Substitutions in a minibinder against a DUF2190 family protein

Our target is a DUF2190 family protein: MSTGYLPKFNPGAAFTVLATTDITAGRLVTAAGAQSPADSPSVVGVSARTVVTGEHVTVYGGGVQELVAAEPIAIEDLVKAAADGEIAVYTPGTDAPETLLGVALAVGAVGATVPTKFLR

We start from this minibinder: SREELIEIAIDYVRDFFSQQGFTVRILRVEGSKLIFRLSNGQEVSLDLDDPSSQESIRYFDNQR

Predicted starting complex, target first:
Amino acid sequence: MSTGYLPKFNPGAAFTVLATTDITAGRLVTAAGAQSPADSPSVVGVSARTVVTGEHVTVYGGGVQELVAAEPIAIEDLVKAAADGEIAVYTPGTDAPETLLGVALAVGAVGATVPTKFLR
Amino acid sequence: SREELIEIAIDYVRDFFSQQGFTVRILRVEGSKLIFRLSNGQEVSLDLDDPSSQESIRYFDNQR
């Protein structure tokens, strides 16, 4: 038997993408370079800064990120993308599995930032 | 070596974006940056000198 424990997690990397919409700092970004719409299956990270369409922006893919709650979030809730690159509660069995982004590490009211661990 | 790191980084990027439903083709290297094209036509870059990217690539390499 292996004598150690090696935690599994989705490591974060900094990618630079070309913005195809205006993006506010701290909002979810899709692989298309857009501020994420609700239920996006293609979120790749969180924008490092506010940019306009046509600018390059760094996005952080993975790790723990501070994300804006579009609805009340409870600690340990699973989350998915909401409109405007915010987060909403992901409901297993209802939401498509490809929309699952991560798990909330704290309670958050609407509009609050919530530390969220990306699961992918 | 730098060439080995580039190969691992390419594999990492392909694995990362395949989880989002995209395929990836490397286009070129510009200094420390790898430039890729996704199957949706978007170009993305990964800077091999970025510490968070280095950590992610290293972790990926250790898991495969």

All the structures and binding effects here are computed predictions, and none has been measured.

For the first variant, F22W, the predicted result is a loss of binding. The binder's Phe22 sits in a loop, against target Ala31 and Ser42. With tryptophan there, the binder cannot be placed reliably, perhaps because the double ring needs more room than this spot offers.

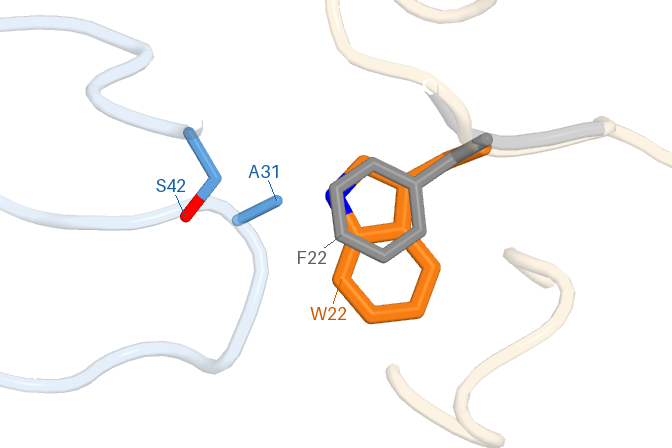
F22W beside target Ala31 and Ser42, with the old side chain gray, the new one orange and target residues blue. Only one of the repeated predictions is pictured each time, with dashes for its possible hydrogen bonds; the text follows the consensus of the predictions, so the two can differ.

If we apply F17I instead, binding is expected to go down. Phe17, in the binder's first helix, rests on a hydrophobic patch formed by target Phe15 and Val44. Isoleucine yields no dependable model of the complex, which suggests that hydrophobicity alone is not enough.

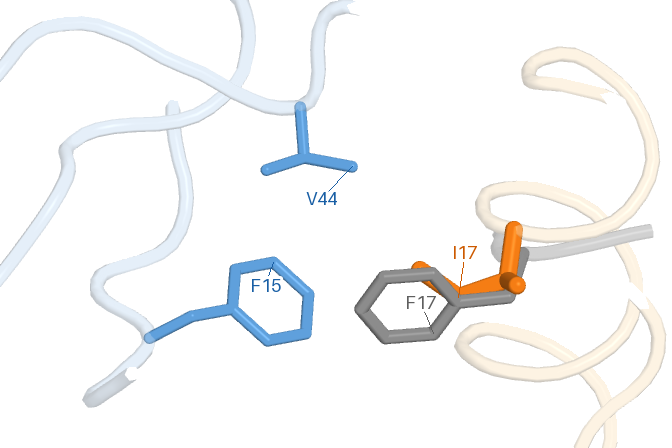
F17I beside target Phe15 and Val44.

With F17R, the modelled binder appears to hold the target less tightly. Its placement is again uncertain, and a charged group is presumably a poor partner for those two nonpolar side chains. We keep the starting design.

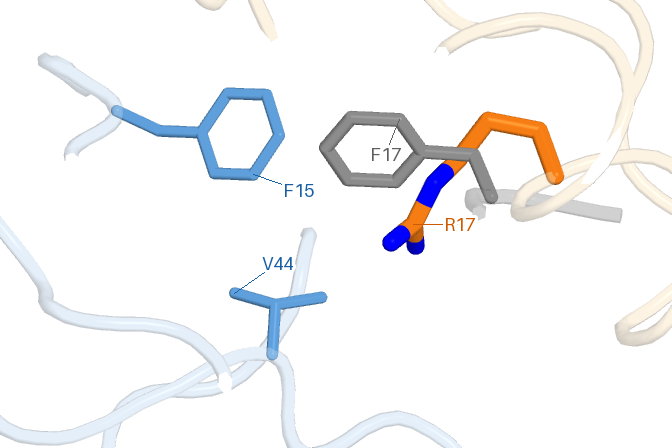
F17R laid onto the earlier design's pose, beside target Phe15 and Val44.

Next comes Q20R, and predicted binding improves. In the first helix, the binder's Gln20 touches target Val44 and hydrogen-bonds to target Arg120. Arginine bonds to the backbones of target Val43 and Arg120 and lies against the latter, apparently outweighing the cost of bringing two positive charges together. This becomes the parent sequence, the one we build on.

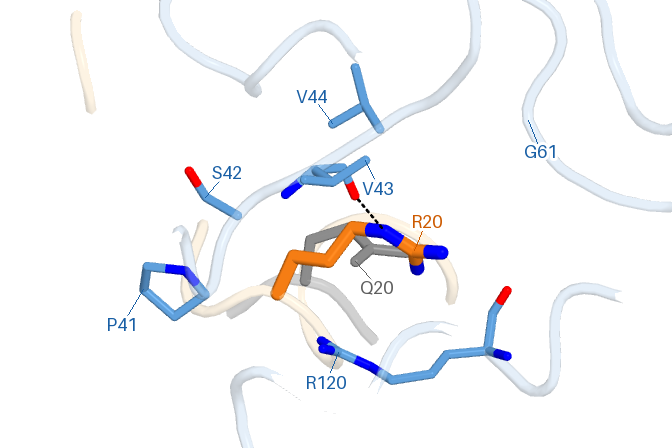
Q20R among target residues including Val43, Val44 and Arg120.

V44I with S45D is a predicted step back from the parent sequence. Both lie in the binder's third strand. Isoleucine adds target Phe15 to valine's contact with target Val17, while aspartate keeps the backbone pairing with target Thr16 and adds another hydrogen bond to it. These added contacts do not explain the loss.

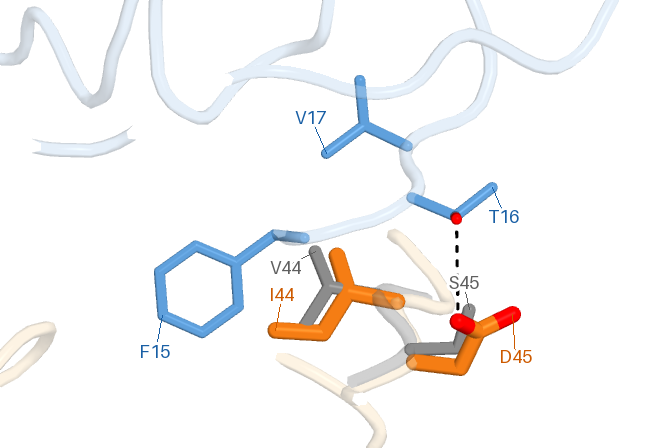
V44I and S45D beside target Phe15, Thr16 and Val17.

The binder with N62D is expected to bind about as avidly as the parent sequence. Its Asn62, in the second helix, only grazes target Leu6, and aspartate makes no lasting contact, so little seems to be at stake. We keep asparagine.

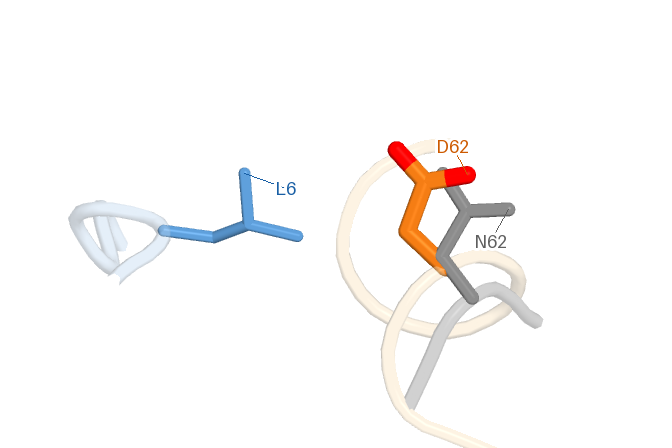
N62D beside target Leu6.

For Y59W, the prediction is a loss. The binder's Tyr59, also in the second helix, lies against target Lys8, whereas tryptophan merely brushes target Asn10. Giving up the contact between ring and lysine is a plausible cause.

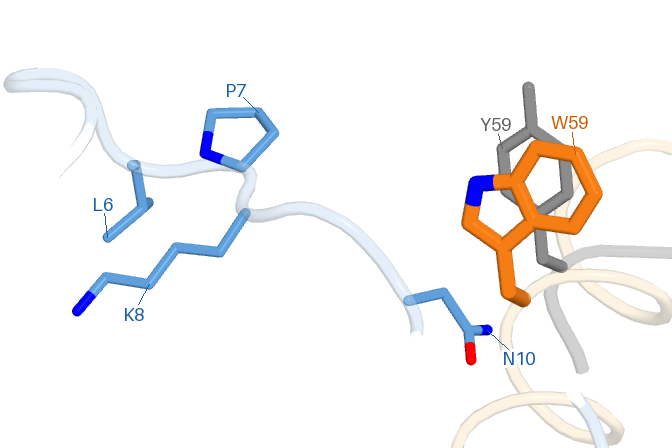
Y59W beside target Leu6, Pro7, Lys8 and Asn10.

If we make E43Y and Q63E together, computed binding drops sharply. The binder's Glu43, in the third strand, skims target Thr16, Val17 and Leu18, and its Gln63, in the second helix, skims target Lys8. The variant has no reliable placement, and such faint contacts tell us neither why nor which substitution is responsible.

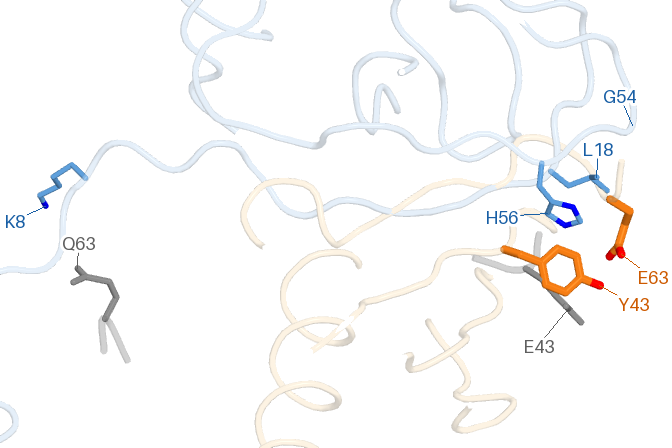
E43Y and Q63E laid onto the earlier design's pose, beside target Lys8, Leu18, Gly54 and His56.

With D50E, the modelled binder appears to grip far more tightly. This loop residue hardly reaches target Ala14 before or after, so its own contact offers no explanation. Elsewhere, the binder's Phe36 and Val44 now meet target Phe15, so the longer side chain may act indirectly on how the binder sits. We carry D50E forward.

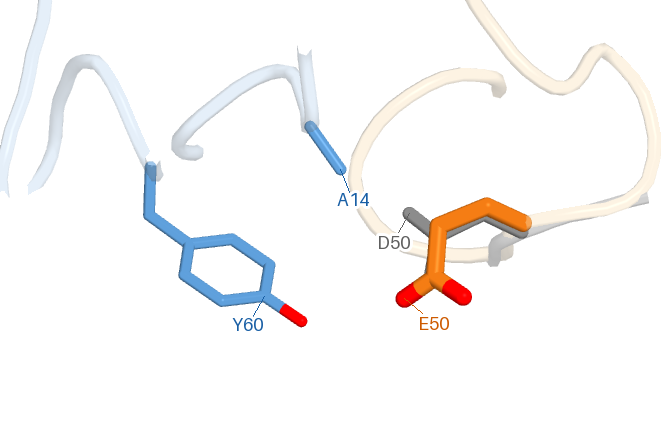
D50E beside target Ala14 and Tyr60.

Next is F17W with E55L, and predicted binding deteriorates greatly. Tryptophan retains the contacts with target Phe15 and Val44, and leucine, in the second helix, touches target Pro11 as glutamate does. Although binder Val13 gains target Phe15, binder Phe16 loses target Val44, and binder Gln19 and Arg20 lose hydrogen bonds to target Arg120 and Val43, respectively. The larger ring may displace the first helix, but we cannot separate the two substitutions.

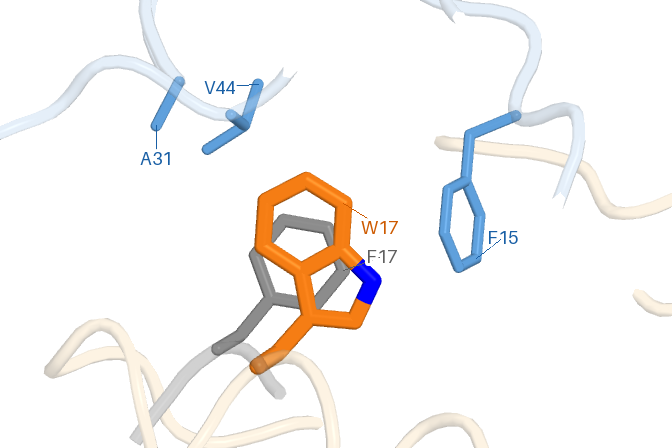
F17W beside target Phe15, Ala31 and Val44.

R20Y with S52D is a large predicted regression from the parent sequence. There, the binder's Arg20 bonds to the target backbone at Val43 and Arg120, and its Ser52, in the second helix, bonds to the backbone of target Gly12. The variant gives no trustworthy complex, and disturbing either anchor could be the reason.

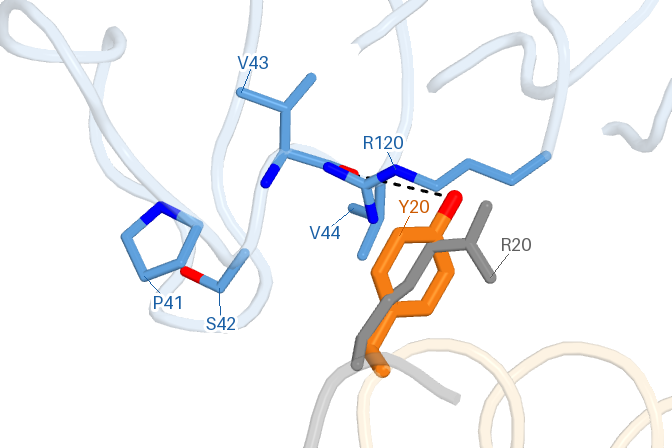
R20Y among target residues including Val43, Val44 and Arg120.

The binder with F36A is expected to bind far less avidly than the parent sequence. Its Phe36 reaches from the second strand to target Phe15, while alanine makes no steady contact. Binder Val44 also loses that ring. Binder Tyr12 and Val13 pick it up, but apparently cannot make up for the missing bulk.

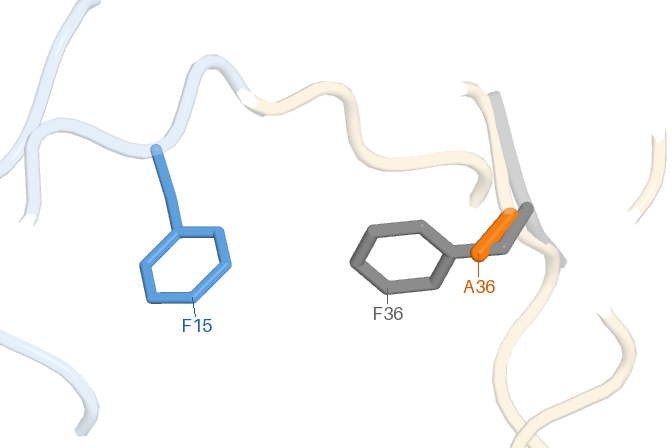
F36A beside target Phe15.

For Q42N, the prediction is a heavy loss. From the third strand, the binder's Gln42 bridges the backbones of target Leu18 and Ala32 and rests against Ala32. Asparagine bonds to the backbones of target Ala31 and Ala32 instead. It carries the same amide, but with one methylene fewer it seems unable to span the gap to Leu18.

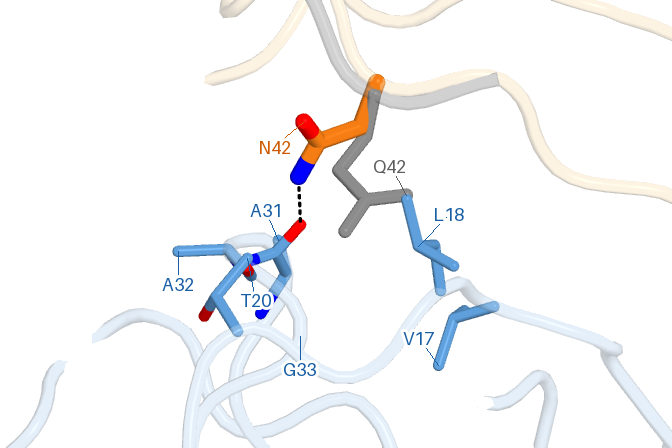
Q42N among target residues including Leu18, Ala31 and Ala32.

If we apply Y12F and F22V together, predicted binding goes up. Without its hydroxyl, the ring at position 12 in the first helix touches target Phe15 as well as Ala13. In the loop, valine gives up target Ser42 and only grazes target Ala31, but binder Leu38 now settles against that alanine. Either change could be helping, and both enter the parent sequence.

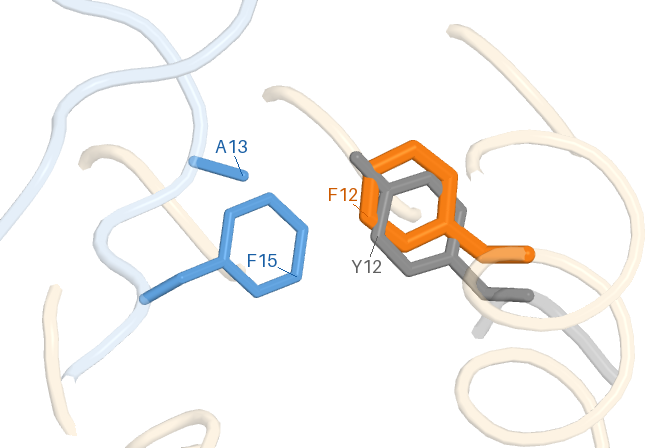
Y12F beside target Ala13 and Phe15.

With F16L, the modelled binder appears to hold on much less tightly. Its Phe16, in the first helix, covers target Phe15, Val44 and Gly61, while leucine reaches only Phe15. Binder Phe12, Phe36 and Val44 all lose that target ring, even as binder Val13 gains it and binder Phe17 gains target Ala31. The broad aromatic side chain may organize the whole cluster.

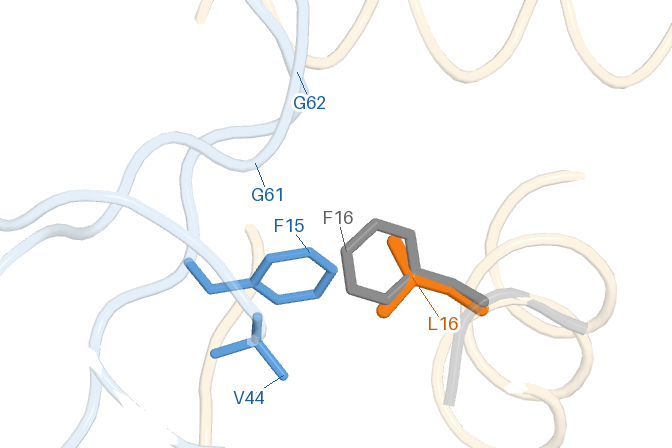
F16L beside target Phe15, Val44, Gly61 and Gly62.

Next is S45Y with E55D, and computed binding deteriorates steeply. Tyrosine preserves the third strand's backbone pairing with target Thr16 and also leans on that residue. In the second helix, binder Glu55 has no stable partner, whereas aspartate forms a salt bridge with target Lys8 and touches target Pro11. These contacts look favorable and leave the loss unexplained.

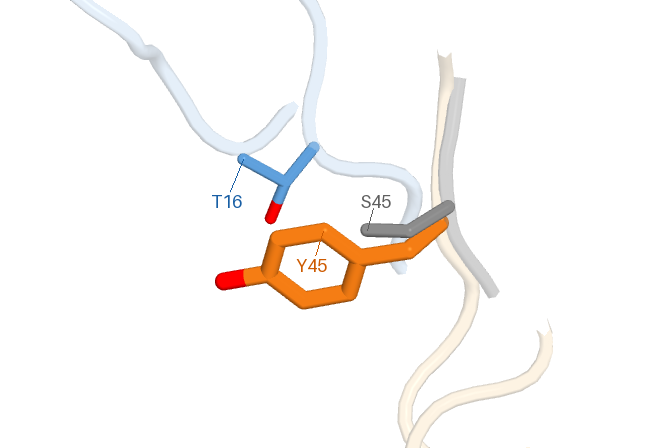
S45Y beside target Thr16.

The binder with S56T is predicted to bind about as avidly as the parent sequence. At this second-helix position, serine and threonine both touch target Ala13 and hydrogen-bond to its backbone. Threonine also meets target Gly12, with no evident benefit, so we keep serine.

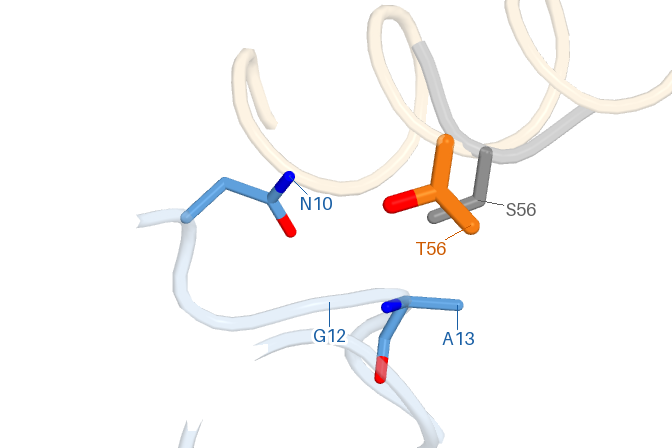
S56T beside target Asn10, Gly12 and Ala13.

The best design overall carries Y12F, Q20R, F22V and D50E. Its interface is modelled with confidence, and it is predicted to bind far better than the starting design.

Here is its sequence: SREELIEIAIDFVRDFFSQRGVTVRILRVEGSKLIFRLSNGQEVSLDLDEPSSQESIRYFDNQR

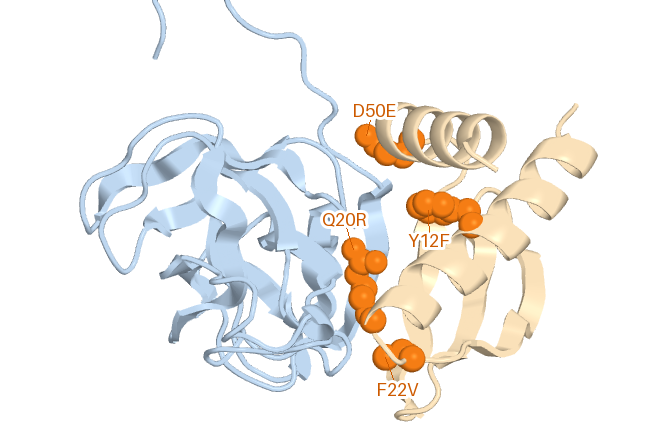
The whole final complex, with the target pale blue, the binder pale orange and side chains that differ from the start as orange spheres.

So what does this target want? The predictions favor a hydrophobic cluster around target Phe15, built from the binder's Phe12, Phe16, Phe17, Phe36, Val44 and Leu46. Phenylalanine is preferred at 16, 17 and 36, where every variant with a replacement fares worse.

Around that cluster, they favor hydrogen bonds to the target's backbone. The binder's Ser45 pairs with target Thr16, its Gln42 has the reach to join target Leu18 and Ala32, and its Arg20 engages target Val43 and Arg120. Small hydroxyl residues at binder positions 52, 53 and 56 follow the target from Gly12 to Ala14, with threonine tolerated at 56. The predictions also prefer the binder's Glu50 to aspartate, and support its Val22 when paired with Phe12.

They argue against tryptophan at binder positions 22 and 59, a shorter amide at 42, and a charge like arginine's at 17. They also caution against judging a variant by its added contacts, since both double substitutions involving binder Ser45 gain contacts yet are predicted to bind more weakly.